Student: The target is beta-toxin Ct16 from Buthidae: MNYFILLFVATFLLLDVNCKKDGYPVDANNCKFECWKNEYCDELCKAKRAESGYCYKLKLSCWCEGLPDDEPTKTSDRCYGTGR

The starting nanobody, numbered sequentially along its chain, is: QVQLQESGGGLVQAGGSLRLSCAASGRTESIYSMGWYRQAPGKEREFVATILWNGLIGYADSVKGRFTISRDNAKNTVYLQMNSLKPEDTAVYYCAAGLLDDDYDDGYPDDYDLYWGQGTQVTVSS

Predicted complex (target, then binder):
Amino acid sequence: MNYFILLFVATFLLLDVNCKKDGYPVDANNCKFECWKNEYCDELCKAKRAESGYCYKLKLSCWCEGLPDDEPTKTSDRCYGTGR
Amino acid sequence: QVQLQESGGGLVQAGGSLRLSCAASGRTESIYSMGWYRQAPGKEREFVATILWNGLIGYADSVKGRFTISRDNAKNTVYLQMNSLKPEDTAVYYCAAGLLDDDYDDGYPDDYDLYWGQGTQVTVSS
Repeated sequence: MNYFILLFVATFLLLDVNCKKDGYPVDANNCKFECWKNEYCDELCKAKRAESGYCYKLKLSCWCEGLPDDEPTKTSDRCYGTGR
Repeated sequence: QVQLQESGGGLVQAGGSLRLSCAASGRTESIYSMGWYRQAPGKEREFVATILWNGLIGYADSVKGRFTISRDNAKNTVYLQMNSLKPEDTAVYYCAAGLLDDDYDDGYPDDYDLYWGQGTQVTVSS
């Protein structure tokens, strides 16, 4: 009986340690997604299991908020499709 | 460390034109985009236009067809040509510069990869 309560508490604590992240989503080549409209990025981010997304207009690139920790996001490596 | 210096603001009548300039100096090799935002009294800052070093250009819907962003061949100065100005274009216009993101872009859009100018006032009288 007490183990069920401990399991529920441990499960809730593990859910509270939710590893979500924000970042630029990328394709297989570490290249960001070009955009002009917020709706496009919101749909793209949600398809990648983010909570939301928008088009960061200064860089014309999609930004996702609340992505799963295992979803690839832009790193300092080059975008391989640009000629490297 | 990048410094941005805006110029070209002023008072103009509705239907008139102004050209804003933003010159970047210092360690400019890390910049890959420059653009314009504006803030009217009592309103949040809003995007106006951007130009990327790869040639992409973007505009806010409210300025499309009236404003044109361009870049100097020397790569350190951008311009905003503002035509058919309306009283609702009245604001402080801020230049912004974004860092090159191919090597080091793991930052958030808001604080760590942006530089801002001090702003230039544009006032459009009716």

Tutor: Every structure and binding outcome here is predicted rather than measured.

Student: What does L52T/L56K do to the nanobody in the first round?

Tutor: It is predicted to be deleterious, so the start remains the current lead. There, binder Leu52 rests against target Lys59 and Leu60, and binder Leu56 against target Glu34, Trp36 and Leu60. The variant cannot be placed reliably, perhaps because polar side chains suit this largely greasy patch poorly.

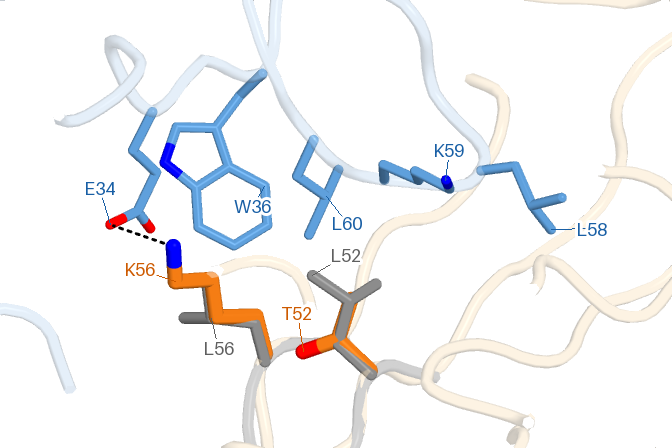
L52T/L56K near target Glu34, Trp36, Lys59 and Leu60, with old side chains gray, new ones orange and target residues blue. In every panel, a dashed line is a polar contact in that particular model; a bond that most other predictions lack is treated as absent in the text.

Student: What about L56G/G98L?

Tutor: The pair is predicted to be neutral and is not kept. Binder Gly56 only grazes target Leu60, while binder Leu98 lies against target Lys59 and Leu58, which glycine hardly reached. The pose shifts, with hydrogen bonds lost at binder Thr50 and Leu99 and gained at Asp105. Gains and losses may cancel.

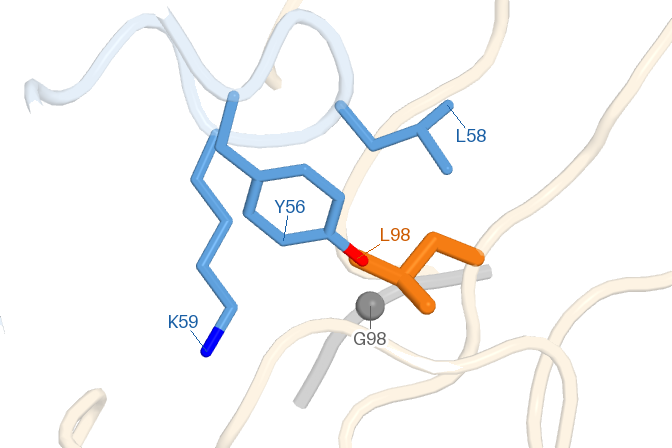
G98L beside target Tyr56, Leu58 and Lys59.

Student: How does D105F/D106E/Y108V in CDR3 fare?

Tutor: The modelled interface improves, making this the current lead. The contacts do not explain why. Binder Asp105 gives up salt bridges to target Lys32 and Lys59, and the new Phe105 and Glu106 merely brush target Asp22. Binder Val108 skims target Trp63, where tyrosine sat more snugly. No single substitution can take the credit.

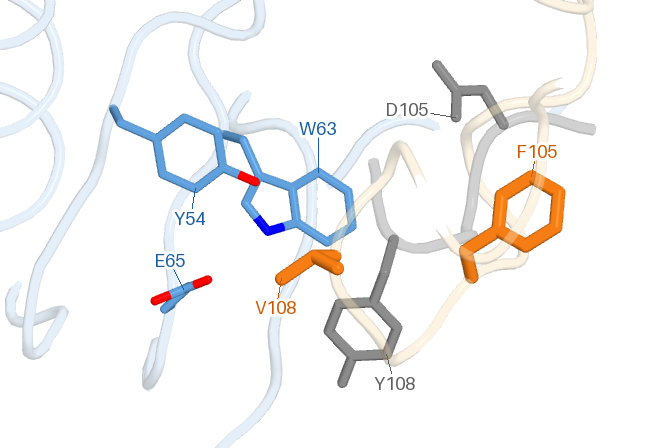
D105F/Y108V near target Tyr54, Trp63 and Glu65, with the old binder overlaid on the new pose.

Student: On that background, what comes of L56D/D102Q/P109V?

Tutor: It is predicted to be strongly deleterious, with no dependable pose. In the current lead, binder Leu56 meets target Glu34, so aspartate could bring like charges together. Binder Pro109 lies against target Tyr56 and Trp63, and binder Asp102 grazes target Lys74, so those substitutions may also contribute.

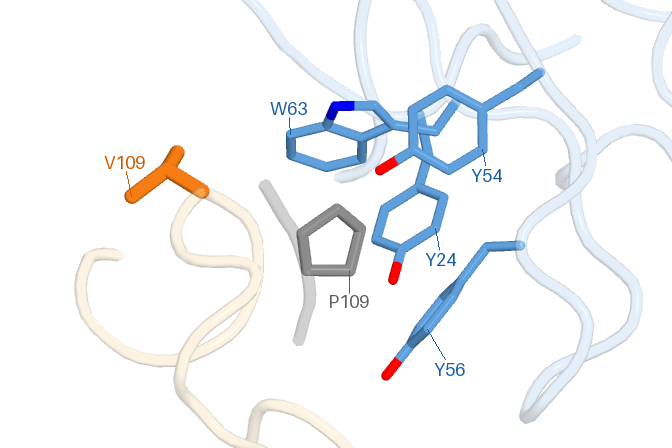
P109V overlaid on the earlier pose, near target Tyr56 and Trp63.

Student: And P109Y alone?

Tutor: The prediction is neutral, and proline stays. Binder Tyr109 makes no lasting contact with target Tyr56 or Trp63, while binder Asp101 gains contact with target Lys74. The proline's packing therefore seems dispensable here.

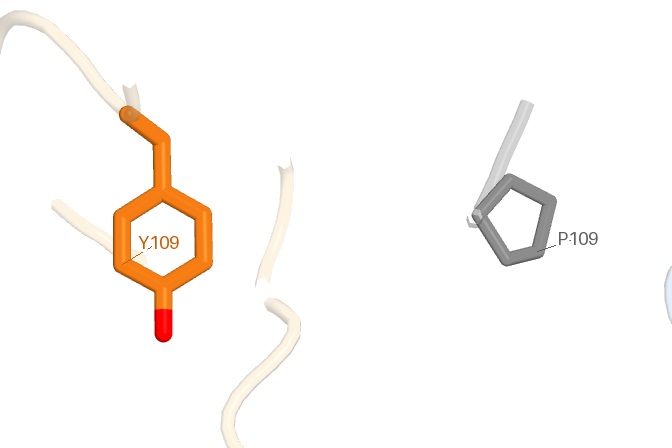
P109Y, with the old binder overlaid on the new pose.

Student: What happens with S33G/L56K/P109D?

Tutor: The modelled interface deteriorates sharply, leaving no trustworthy pose. Binder Ser33 normally hydrogen-bonds to the backbone of target Leu58, and glycine has no hydroxyl to offer. The other substitutions put charges where the binder's nonpolar Leu56 and Pro109 touched the target. Any of these could matter.

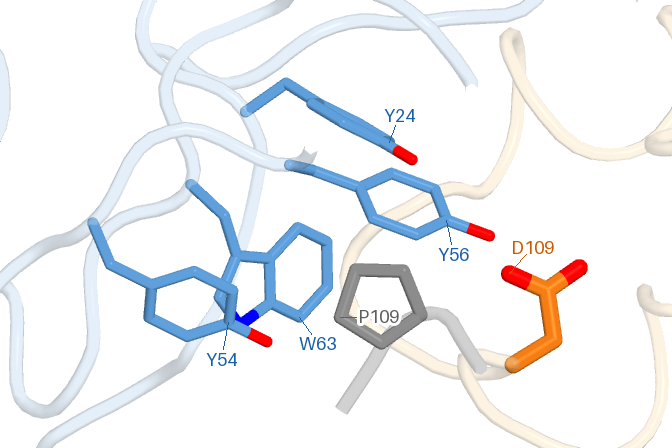
P109D overlaid on the earlier pose, near target Tyr56 and Trp63.

Student: How about T50H/F105L/E106D?

Tutor: This is predicted to be strongly deleterious, and its placement is uncertain. Binder Thr50 hydrogen-bonds to the backbone of target Leu58 and nestles against target Leu58 and Leu60, where a histidine ring may not fit. Binder Phe105 and Glu106 scarcely reach target Asp22, making position 50 the likelier cause.

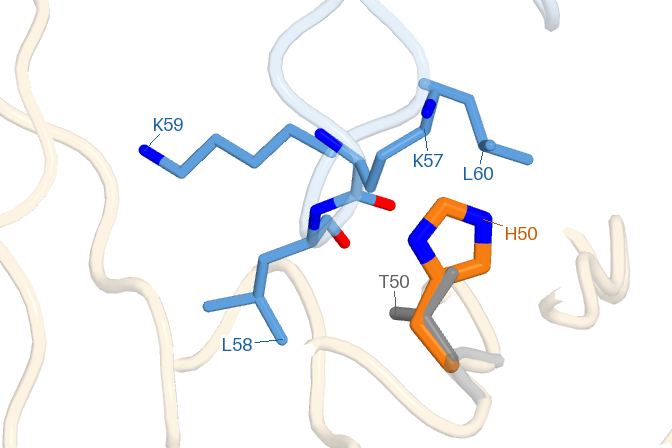
T50H overlaid on the earlier pose, beside target Lys57, Leu58, Lys59 and Leu60.

Student: What does T50Y/D102R give?

Tutor: The modelled interface deteriorates badly, with no convincing pose. Binder Asp102 has only a glancing contact with target Lys74, though reversing its charge could hurt. Both this round and the previous one replace the binder's small Thr50 with a ring, which suggests crowding against the target's Leu58 loop.

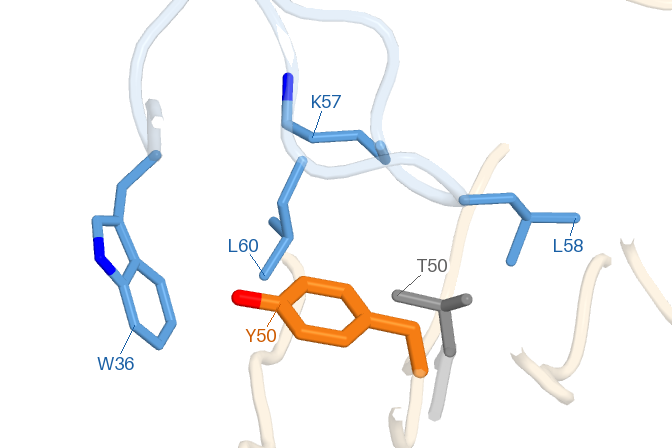
T50Y beside target Trp36, Lys57, Leu58 and Leu60.

Student: And L114V?

Tutor: It is predicted to be beneficial and joins the current lead. Both leucine and valine at binder position 114 sit against target Leu58, so the partner is unchanged. The shorter side chain may simply fit it better, and here the gain belongs to one substitution.

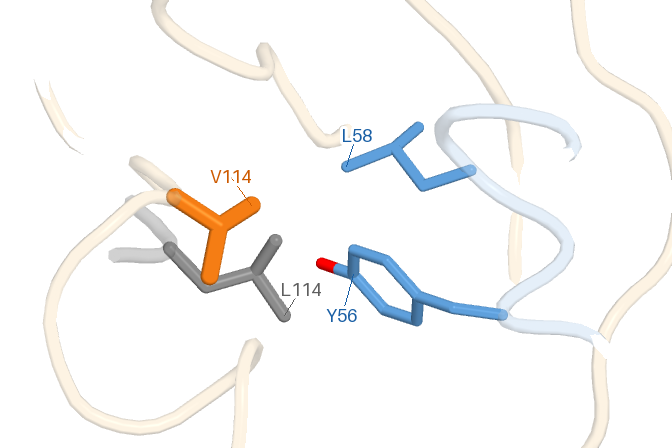
L114V beside target Tyr56 and Leu58.

Student: What is the effect of E106D?

Tutor: It comes out neutral in the prediction, so binder Glu106 stays. Neither acid holds a steady contact with the target, which may be why length matters little. Elsewhere, binder Leu56 loses its packing against target Trp36 without evident cost.

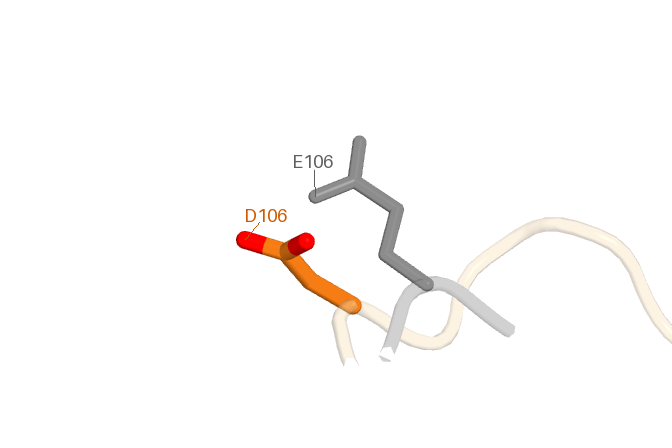
E106D, with no target residue close enough to be drawn.

Student: How does G58V/V114I turn out?

Tutor: The modelled interface deteriorates severely, and no reliable pose emerges. Binder Gly58 just reaches target Leu60, while binder Val114 rests on target Leu58. Both substitutions add bulk beside these leucines, so either might overfill the space.

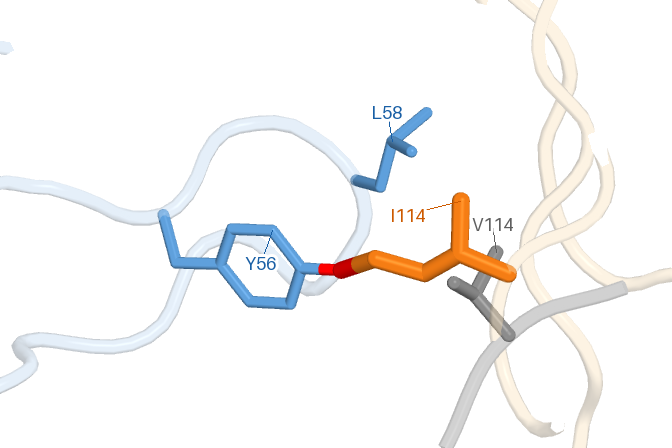
V114I beside target Tyr56 and Leu58.

Student: What about L52D/L56K?

Tutor: That is predicted to be strongly deleterious, with no credible placement. In the current lead, the two binder leucines together cover target Glu34, Trp36, Lys59 and Leu60. The new charges look complementary to that lysine and glutamate, but nonpolar cover appears to matter more, as the first round also suggests.

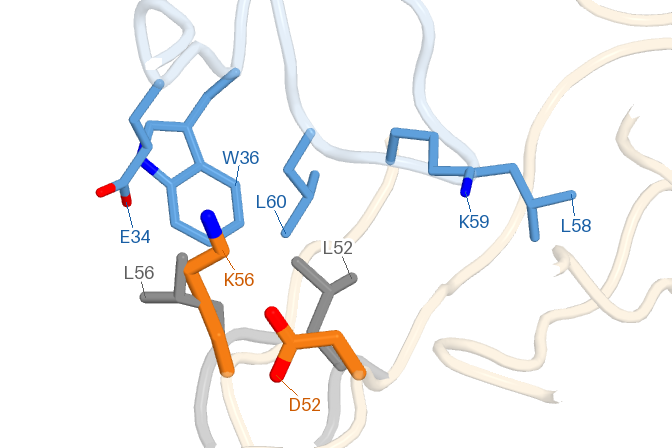
L52D/L56K near target Glu34, Trp36, Lys59 and Leu60.

Student: And S33Y/T50F/I57L?

Tutor: The modelled interface deteriorates greatly, and the pose is unresolved. Binder Ser33 and Thr50 both hydrogen-bond to the backbone of target Leu58, an arrangement large rings probably cannot preserve. Binder Ile57 only skims target Trp36 and Leu60, though its share cannot be separated.

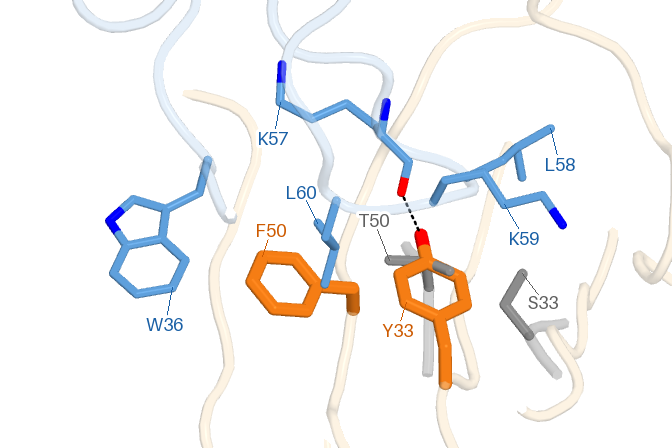
S33Y/T50F near target Lys57, Leu58, Lys59 and Leu60.

Student: What follows from L56G/L100R?

Tutor: The predicted effect is strongly deleterious. Binder Gly56 gives up leucine's packing on target Glu34, Trp36 and Leu60, keeping just a faint touch on the last. Binder position 100 has no stable contact before or after. Since L56G was tolerated alongside G98L, lost packing may not be the whole explanation: Leu98 may have compensated, or Arg100 may be unwelcome near this lysine-rich target.

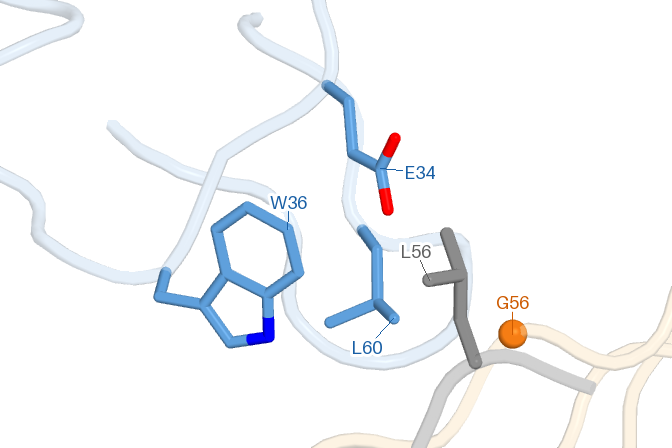
L56G beside target Glu34, Trp36 and Leu60.

Student: How does A96I/G107M/P109L do?

Tutor: The modelled interface deteriorates steeply. Binder Ile96 meets target Leu58 as alanine did, and binder Leu109 loses proline's contacts with target Tyr56 and Trp63. Yet binder Met107 gains packing on target Tyr24 and Trp63, and binder Tyr32 on target Arg84. Since P109Y was neutral, crowding at position 96 is plausible, but the contacts do not settle it.

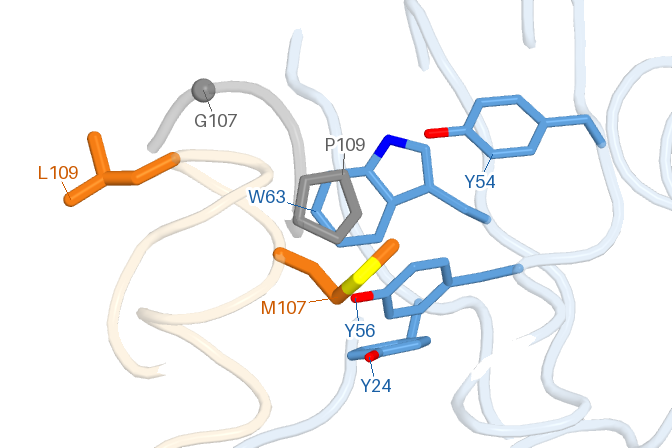
G107M/P109L near target Tyr24, Tyr56 and Trp63, with the old binder overlaid on the new pose.

Student: What about L100P/V108Y?

Tutor: This pair is predicted to be beneficial and is carried forward. Its own contacts are light: binder Pro100 now brushes target Lys59, and the restored Tyr108 grazes target Tyr54 and Glu65 instead of Trp63. Elsewhere, the backbone of binder Ser30 gains a hydrogen bond to target Arg84, and binder Tyr32 gains a hydrogen bond and packing with target Lys32. Proline may stiffen CDR3 helpfully, but neither substitution is tested alone.

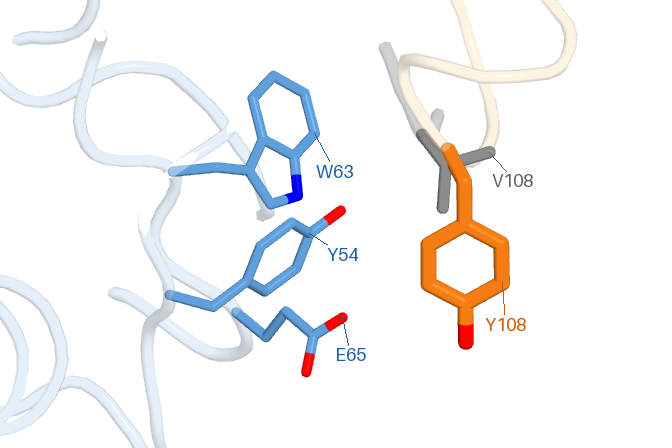
V108Y near target Tyr54, Trp63 and Glu65.

Student: And E29K/P109D?

Tutor: It is predicted to be deleterious, so the current lead stands. Binder Lys29 edges up to target Arg84, possibly repelling it, and binder Ser30 loses its hydrogen bond there. Binder Asp109 lacks proline's packing on target Tyr56 and Trp63, while binder Phe105 comes away from target Tyr24 and Trp63. Either substitution could be responsible.

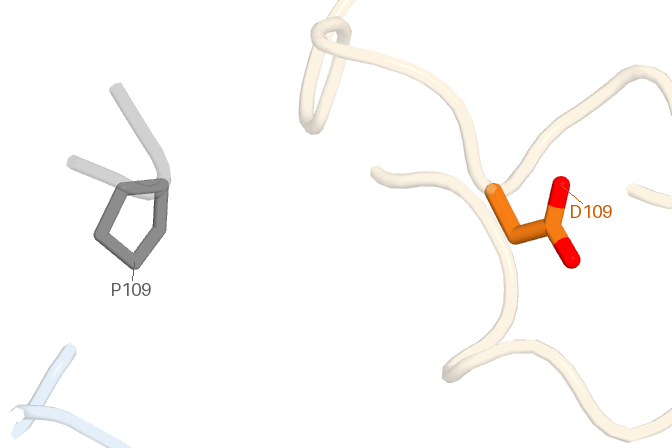
P109D, with the old binder overlaid on the new pose.

Student: Which design ranks best overall?

Tutor: The one carrying L100P/D105F/D106E/L114V, which ranks far above the start and has a confidently predicted interface: QVQLQESGGGLVQAGGSLRLSCAASGRTESIYSMGWYRQAPGKEREFVATILWNGLIGYADSVKGRFTISRDNAKNTVYLQMNSLKPEDTAVYYCAAGLPDDDYFEGYPDDYDVYWGQGTQVTVSS

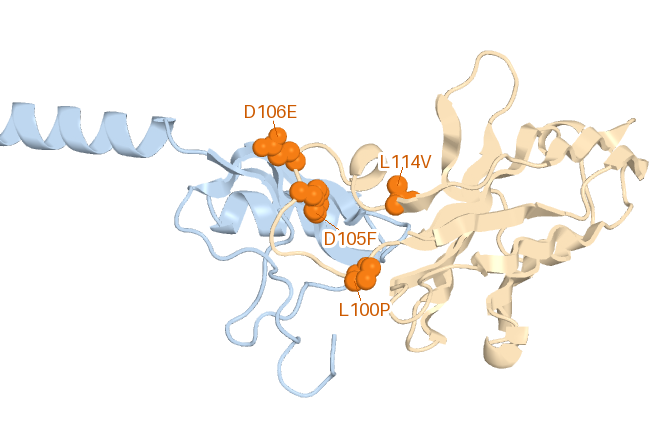
The final complex, with the target pale blue, the binder pale orange and side chains differing from the start as orange spheres.

Student: What does this target want from a binder?

Tutor: The predictions favor a close fit around target Leu58, Lys59 and Leu60. Small hydroxyl side chains at binder Ser33 and Thr50 reach the backbone of target Leu58, while compact, nonpolar Ala96 and Val114 on the binder sit against that leucine. Binder Leu52 and Leu56 provide hydrophobic cover around target Leu60 and Trp36.

Around this core, binder Asp101 forms salt bridges with target Lys32 and Lys59, and binder Asp113 with the latter. The binder's Phe105 and Pro109 rings meet the aromatic patch of target Tyr24, Tyr56 and Trp63, although tyrosine is tolerated at 109.

The predictions argue against rings at binder position 50, charges at 52 and 56, and extra bulk beside the target's leucines, with the caution that these warnings come from combined substitutions.